Designing a small helical binder for SoxR

A surface that mixes exposed rings with positive charges sets a binder two chemical tasks: covering the nonpolar atoms while accommodating side chains that would otherwise sit comfortably in water. This site on SoxR, the redox-sensitive transcriptional activator of Escherichia coli, posed both. Its helices presented a phenylalanine, a histidine and a lysine, and the neighboring strands carried arginines and polar amides.

The target sequence was: MEKKLPRIKALLTPGEVAKRSGVAVSALHFYESKGLITSIRNSGNQRRYKRDVLRYVAIIKIAQRIGIPLATIGEAFGVLPEGHTLSAKEWKQLSSQWREELDRRIHTLVALRDELDGCIGCGCLSRSDCPLRNPGDRLGEEGTGARLLEDEQN

The starting design, an 81-residue minibinder, was: SEDALEFRMYQLLDLPDGKGIEGYKESLREHLEREGNPYVRQFIRENLAALDELEDESEQAIIDTAKAVIKRVMAEYRAQQ

In silico complex, binder last:
Amino acid sequence: MEKKLPRIKALLTPGEVAKRSGVAVSALHFYESKGLITSIRNSGNQRRYKRDVLRYVAIIKIAQRIGIPLATIGEAFGVLPEGHTLSAKEWKQLSSQWREELDRRIHTLVALRDELDGCIGCGCLSRSDCPLRNPGDRLGEEGTGARLLEDEQN
Amino acid sequence: SEDALEFRMYQLLDLPDGKGIEGYKESLREHLEREGNPYVRQFIRENLAALDELEDESEQAIIDTAKAVIKRVMAEYRAQQ
């Protein structure tokens, strides 16, 4: 009867996790395929989740909105012990790293906006020395800003 | 991007409530009429064919079947990059 962790809290169905996390069940399948969350099979071979999955999905949603690649999210989760519940200190450390990444992306987008303003003002998009045409030069050091704009992931 | 393509296929694993495997197949056929991406179209066609042969109509078996098709289609996508 007693499983070491789930006895204290009921396991959640995919539908329950989806509803409480604000994602579709398909997103849970996708996150699992990428190794970001794990499921357990009950005696009827049905997928179930420990309650801590709600915290991990919330973190994944935040990271995706920031534009952090799934591989990077997976690396951050990979340093946590299996079965580990993320502490406030661990979350602070992780979010501090993501804050820095977000700051870099904001800086890149601001630079792109400012260079676009310059290009609009001069009408010079056809020129070979326009910063927008030579992305290895300044465009954010760069491809980062362009990748964010081209990467239409939500 | 590769993740965005793969996620679009995963979004097609959401089964319609209360309609079973036949309702799922119908939803896939409807999506196929409007889908322009060749890899997503390939997924839909192969998933429908696999579902036609599926004996276990449980939700889990339907999902596992679709996941296997996604893996094959994504392998083909990667091979052509």

All structures and binding outcomes described here were computed, and none was measured.

On the binder's first helix, Phe7 lay against SoxR's Ala27 and Phe30, and Tyr10 against its His29 and Phe30. Binder Asp3 and Glu6 formed salt bridges with target Lys34, while Asp14 hydrogen-bonded to target Ser26. From the fourth helix, Ile63 and Lys67 touched target His29, with Lys67 close to the like charge of target Arg47. Each variant was built on, and compared with, the best design so far, called the parent.

Glu2Asp had essentially no predicted effect on binding. Neither acid at this first-helix position kept a contact with SoxR. Elsewhere, binder Asp64 gained a salt bridge to target Arg47 and binder Lys67 slipped off target His29. The parent stayed.

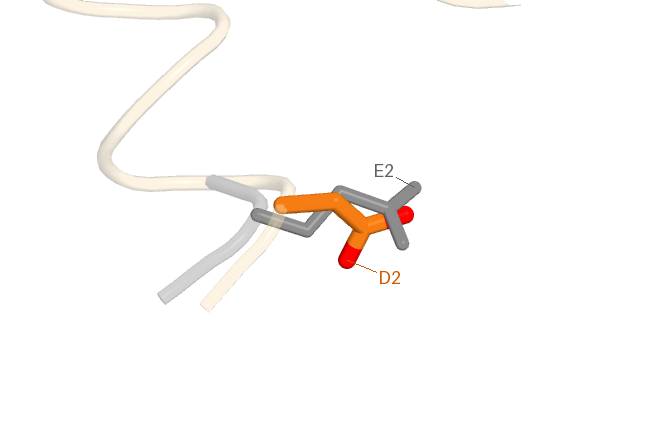
Glu2Asp is shown with the old side chain gray and the new one orange; target residues, blue in close-ups, are too distant to appear here. Only one of the repeated predictions is pictured each time, with dashes for its possible hydrogen bonds; a bond that most other predictions lack is treated as absent in the text.

Judged against the parent, Ser1Leu, Ala4Gln and Phe7Ser together greatly diminished predicted binding. The binder could no longer be placed reliably on SoxR. Of the original residues, only Phe7 had steadily touched the target, so losing its ring was the likeliest cause, although the replacements were not separated.

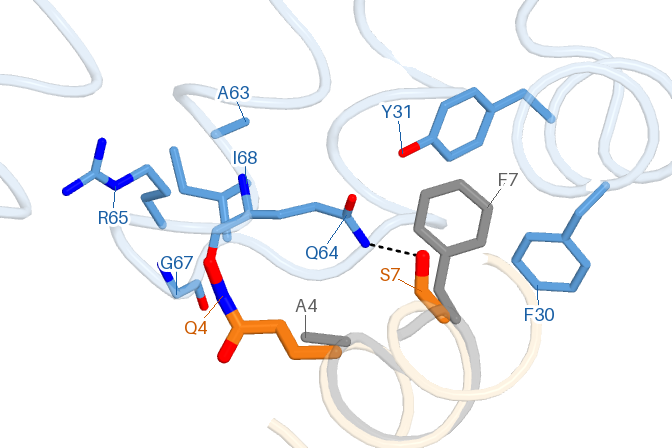
Ala4Gln and Phe7Ser, with the old binder laid onto the new pose, near target Phe30, Tyr31, Ala63, Gln64, Arg65, Gly67 and Ile68.

Under His31Arg, modelled affinity held steady. This second-helix position made no lasting target contact with either side chain. A hydrogen bond appeared between binder Gln60 and target Arg41, but the variant was not kept.

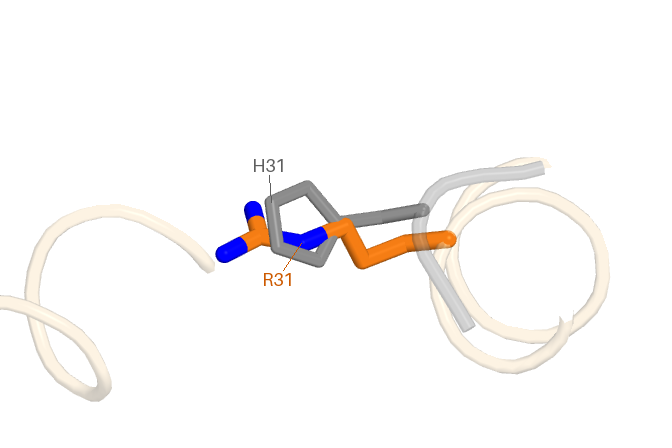
His31Arg, with no target residue near enough to draw.

For His31Phe with Ile63Met, the predicted outlook was neutral. Binder position 31 stayed out of the interface, and methionine rested on target His29 as isoleucine had. The binder gained hydrogen bonds from Asp3 and Tyr10 but lost those from Asp14 to target Ser26, perhaps an even trade.

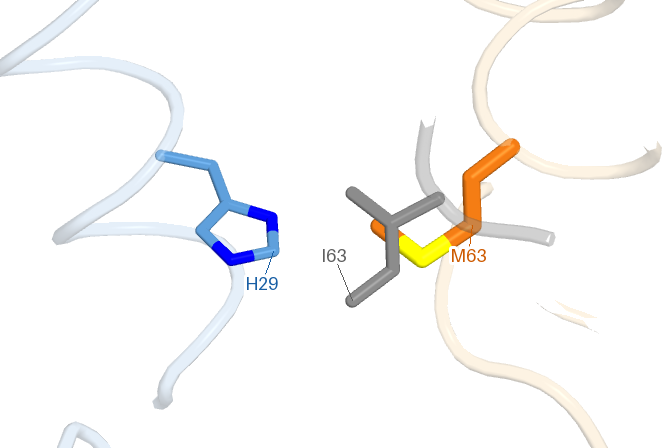
Ile63Met beside target His29.

Introduced into the fourth helix, Glu76Arg was a neutral change for computed binding. Neither residue engaged SoxR, which probably explained why reversing the charge mattered so little.

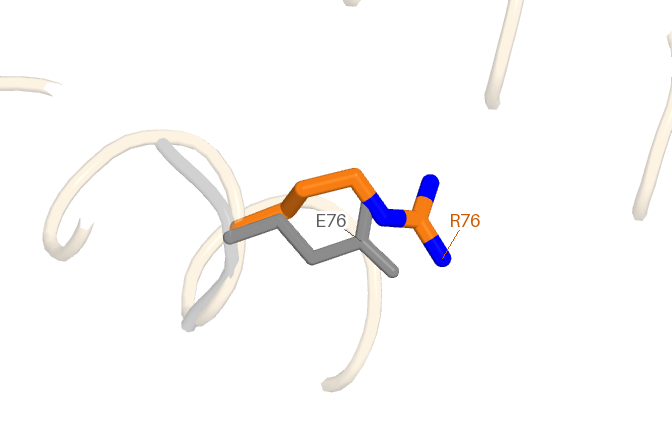
Glu76Arg, with no target residue within drawing distance.

Gln60Asp and Ile63Phe left the binder's predicted hold tighter, and this variant became the parent. Gln60 had only grazed the target's strands, whereas Asp60 formed a salt bridge with target Arg47, as did binder Asp64. The larger Phe63 reached target Val25 while staying on His29. Charge pairing, broader nonpolar contact or both could have supplied the gain.

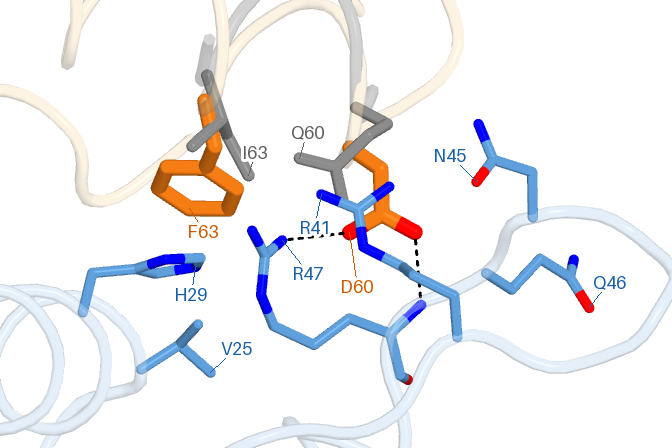
Gln60Asp and Ile63Phe among target Val25, His29, Arg41, Asn45, Gln46 and Arg47.

The computed effect of Phe63Thr was negligible, so Phe63 stayed. Threonine still touched target His29 but lost Val25, while binder Lys67 found a salt bridge with target Glu32. The ring therefore looked dispensable, hinting that Asp60 had mattered more in the preceding pair, though new contacts may have offset its loss.

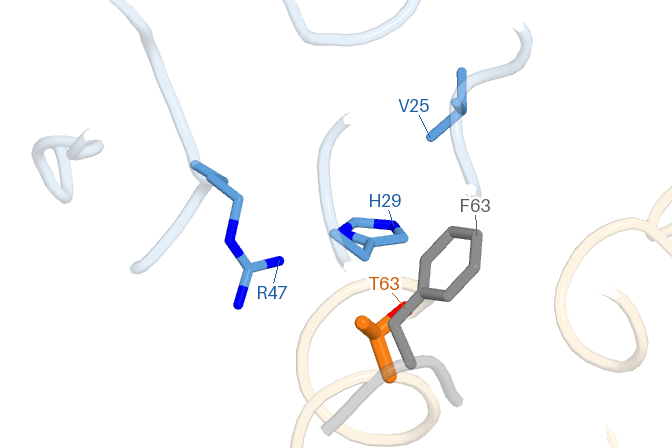
Phe63Thr with target Val25, His29 and Arg47.

Compared with the parent, Glu26Ala improved predicted binding and was carried forward. Neither glutamate nor alanine at this position on the binder's second helix had a steady target partner, so the contacts did not explain the gain. Alanine favors helices and might have steadied the fold.

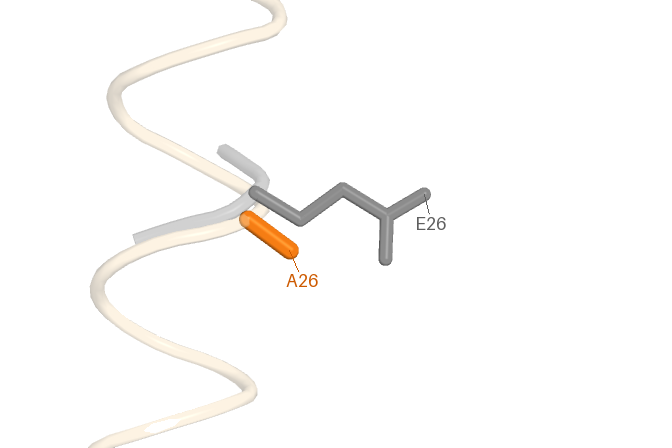
Binder Glu26Ala, with no target residue close enough to show.

With Asp60Leu and Asp64Glu, expected affinity fell sharply, and no dependable bound arrangement emerged. In the parent, Asp60 had held both the side chain and backbone of target Arg47, and Asp64 had paired with target Arg41 and Arg47. Leucine offered neither charge nor side-chain hydrogen bonds, and glutamate lengthened the neighboring acid. Either could have spoiled the fit.

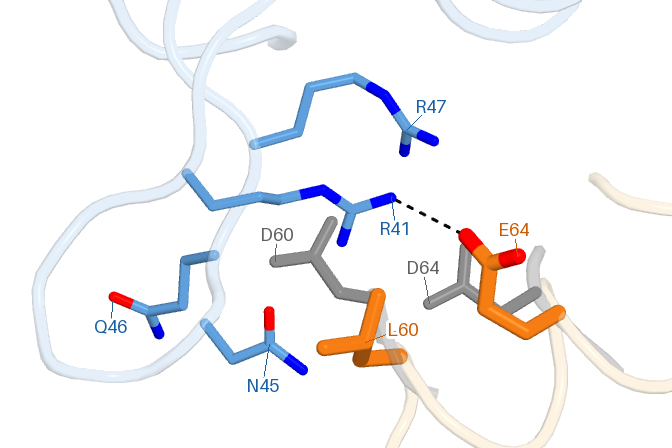
Asp60Leu and Asp64Glu with target Arg41, Asn45, Gln46 and Arg47.

The predicted outlook for Asp14Glu was strongly negative. The longer acid kept the hydrogen bonds to target Ser26 and also pressed against it. Elsewhere, binder Asp3 left target Leu70 and binder Glu59 paired with target Lys3. The extra methylene may have nudged the first helix, but these contacts hardly accounted for so large a loss.

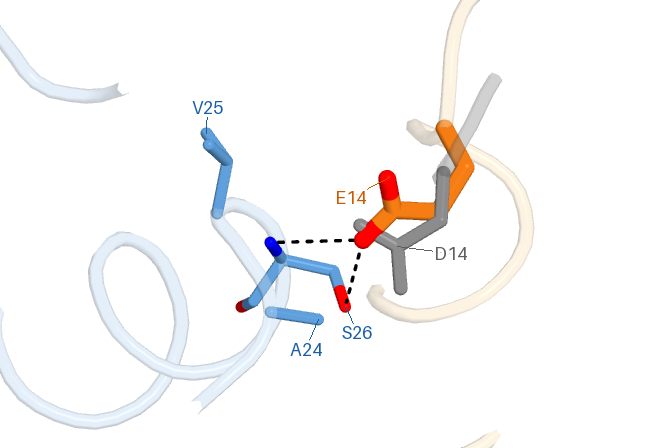
Asp14Glu beside target Ala24, Val25 and Ser26.

Met9Leu was a major setback for modelled binding. Neither side chain held a target contact, yet the binder's Asp3 lost target Leu70, its Phe7 lost target Ala27, and its Asp60 lost the backbone hydrogen bond to target Arg47. Branched leucine possibly fitted differently within the binder than flexible methionine, shifting the helices that faced SoxR.

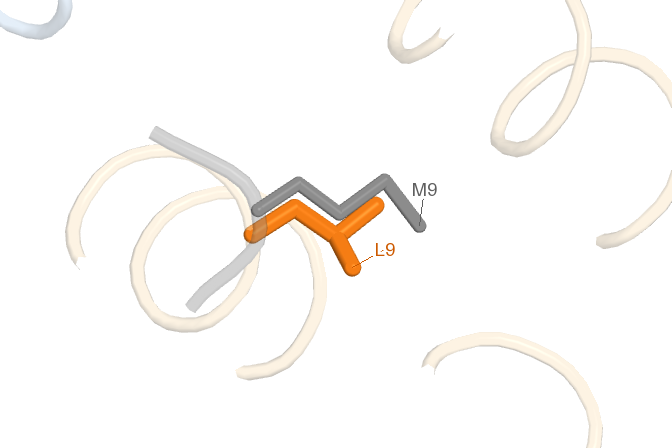
Met9Leu, with no target residue in drawing range.

Asp60Glu left the predicted hold slightly looser. Glutamate formed salt bridges with both Arg41 and Arg47 of the target but gave up the hydrogen bond to Arg47's backbone. In this setting, the extra charge pair apparently did not quite replace the shorter acid's fit.

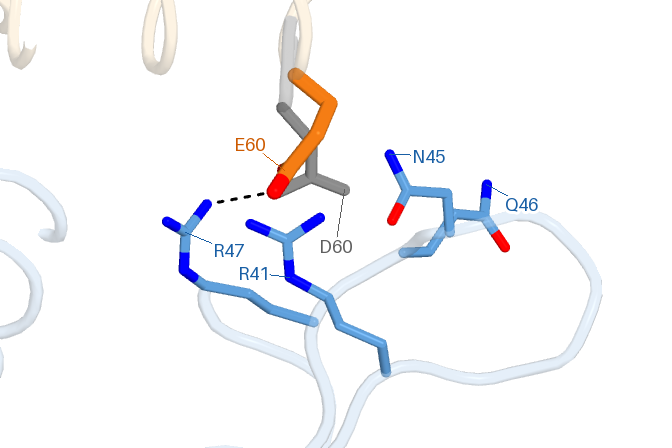
Asp60Glu facing target Arg41, Asn45, Gln46 and Arg47.

Tyr10Asn with Phe63Gln had a severely unfavorable computed effect, leaving the binder's placement uncertain. The two rings had together covered target Val25, His29 and Phe30, a surface less suited to small amides. Because position 63 had already tolerated threonine, suspicion fell mainly on the loss of Tyr10, which was not tested alone.

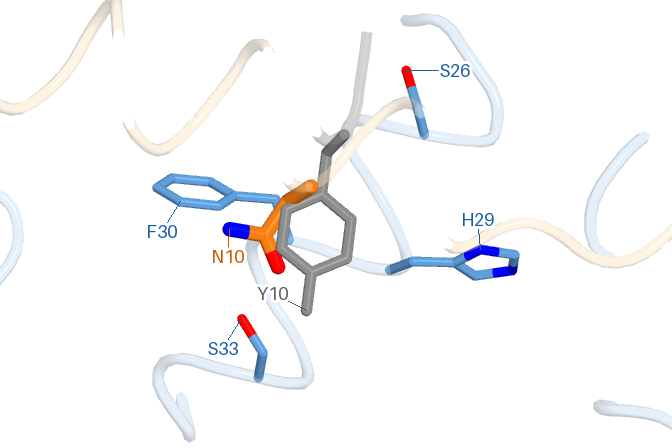
Tyr10Asn with target Ser26, His29, Phe30 and Ser33.

Relative to the parent, Phe7Lys and Asp60Asn gave much weaker predicted binding. Lysine still leaned on target Phe30 but lost Ala27, and it brought a charge to a nonpolar patch. Asparagine hydrogen-bonded to target Arg47 and the backbone of Asn45 but could not form a salt bridge. Both replacements plausibly contributed.

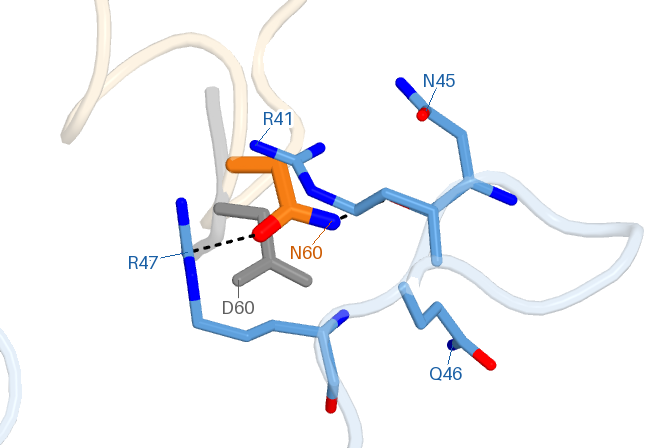
Asp60Asn among target Arg41, Asn45, Gln46 and Arg47.

Under Asp60Glu, Phe63Thr and Lys67Glu together, predicted affinity rose, and all three entered the parent. Lys67 had only brushed target Ser33, whereas Glu67 formed a salt bridge with target Arg47. Glu60 now lay against target Asn45 and Gln46, hydrogen-bonding to the latter, and binder Asp64 exchanged its Arg47 bridge for a hydrogen bond to Asn45. Thr63 made little contact.

Individually, Asp60Glu had been slightly unfavorable and Phe63Thr neutral in an earlier parent. One reading was that Glu67 took over the arginine and freed the other acids for new partners, but only the combination was shown to help the prediction.

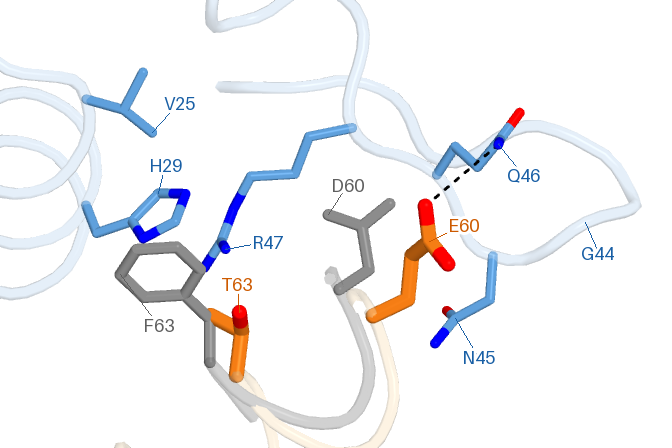
Asp60Glu and Phe63Thr with target Val25, His29, Gly44, Asn45, Gln46 and Arg47.

For Phe7Trp with Asp64Glu, the modelled binding outlook was negative. Tryptophan covered target Ala27 and Phe30 as phenylalanine had, and Glu64 kept the links to target Arg41 and Asn45. With the partners unchanged, the contacts offered no clear explanation.

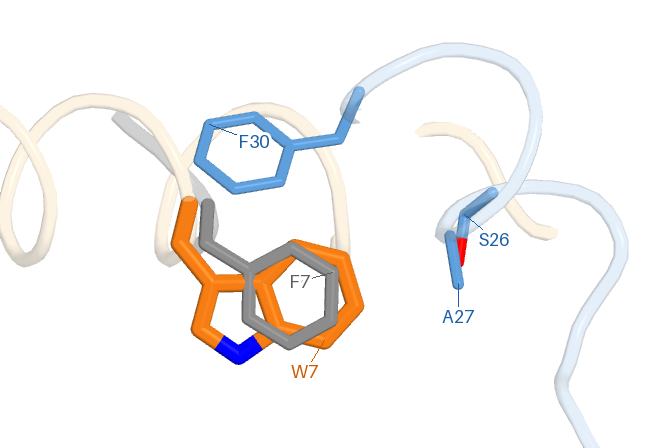
Phe7Trp beside target Ser26, Ala27 and Phe30.

Introduced alone, Phe7Trp was neutral for predicted binding and was not adopted. The larger ring retained target Ala27 and Phe30 and also reached Asn154 at the end of SoxR's chain. This pointed to Asp64Glu as the liability in the preceding pair, at least alongside tryptophan.

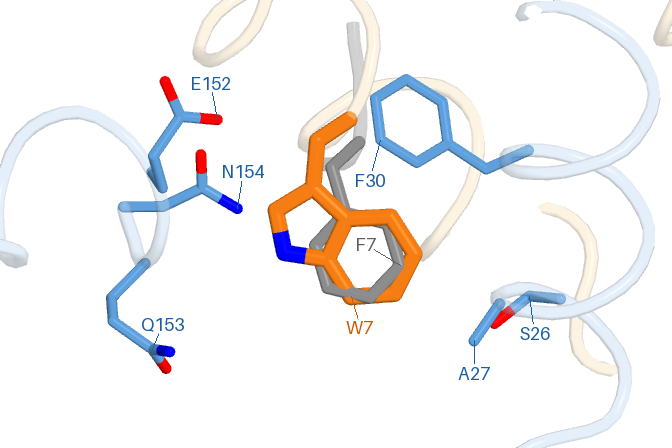
Phe7Trp with target Ser26, Ala27, Phe30, Glu152, Gln153 and Asn154.

Phe7Met, Glu55Phe and Thr63Met left the computed hold looser. Met7 kept both of Phe7's target partners, loop position 55 stayed clear of SoxR, and Met63 only skimmed target His29. A flexible chain may have covered target Phe30 less well than a ring, but the loss could not be assigned to one replacement.

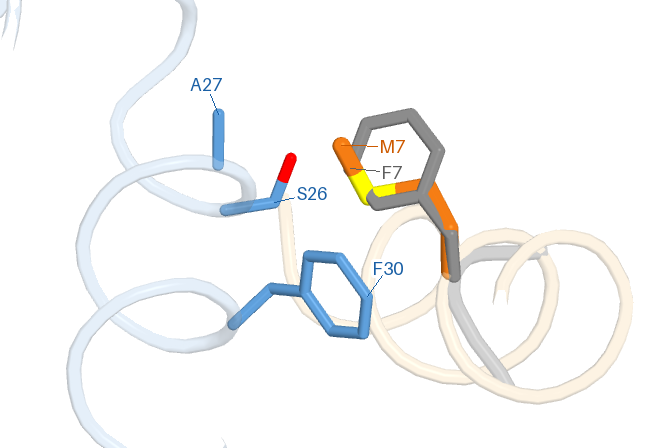
Phe7Met next to target Ser26, Ala27 and Phe30.

The best design overall carried Glu26Ala, Gln60Glu, Ile63Thr and Lys67Glu. It was predicted to bind far better than the starting design, with a confidently modelled interface.

Its sequence was: SEDALEFRMYQLLDLPDGKGIEGYKASLREHLEREGNPYVRQFIRENLAALDELEDESEEAITDTAEAVIKRVMAEYRAQQ

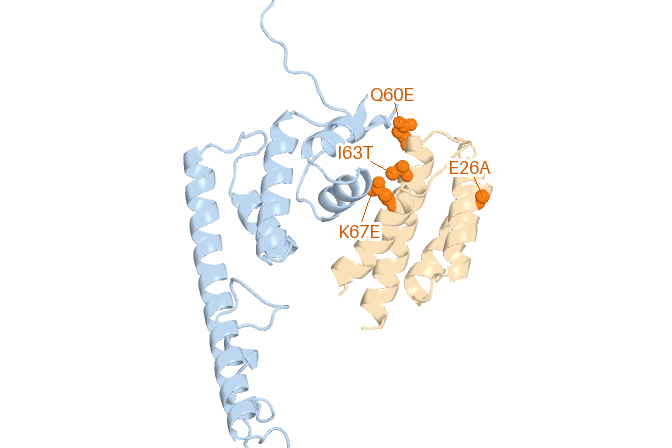
The whole final complex, with SoxR pale blue, the binder pale orange and side chains that differ from the start as orange spheres.

The predictions favored a binder that brought rings to SoxR's helices and acids to its strands. On the binder's first helix, that meant phenylalanine or tryptophan at position 7 and tyrosine at 10, covering target Ala27, His29 and Phe30, plus a short aspartate at 14 for target Ser26. Binder Asp3 and Glu6 paired with target Lys34, although neither was varied. On the fourth helix, the favored set was Glu60, Asp64 and Glu67, facing target Arg41, Asn45, Gln46 and Arg47, while position 63 tolerated several side chains. Away from the interface, the binder fared better with alanine at 26 and methionine at 9.

The predictions argued against lengthening the acid at binder position 14, and probably at 64, and against leucine at 9. Variants that removed the ring at 7 or 10, or the negative charge at 60, also fared poorly, though each carried other replacements too.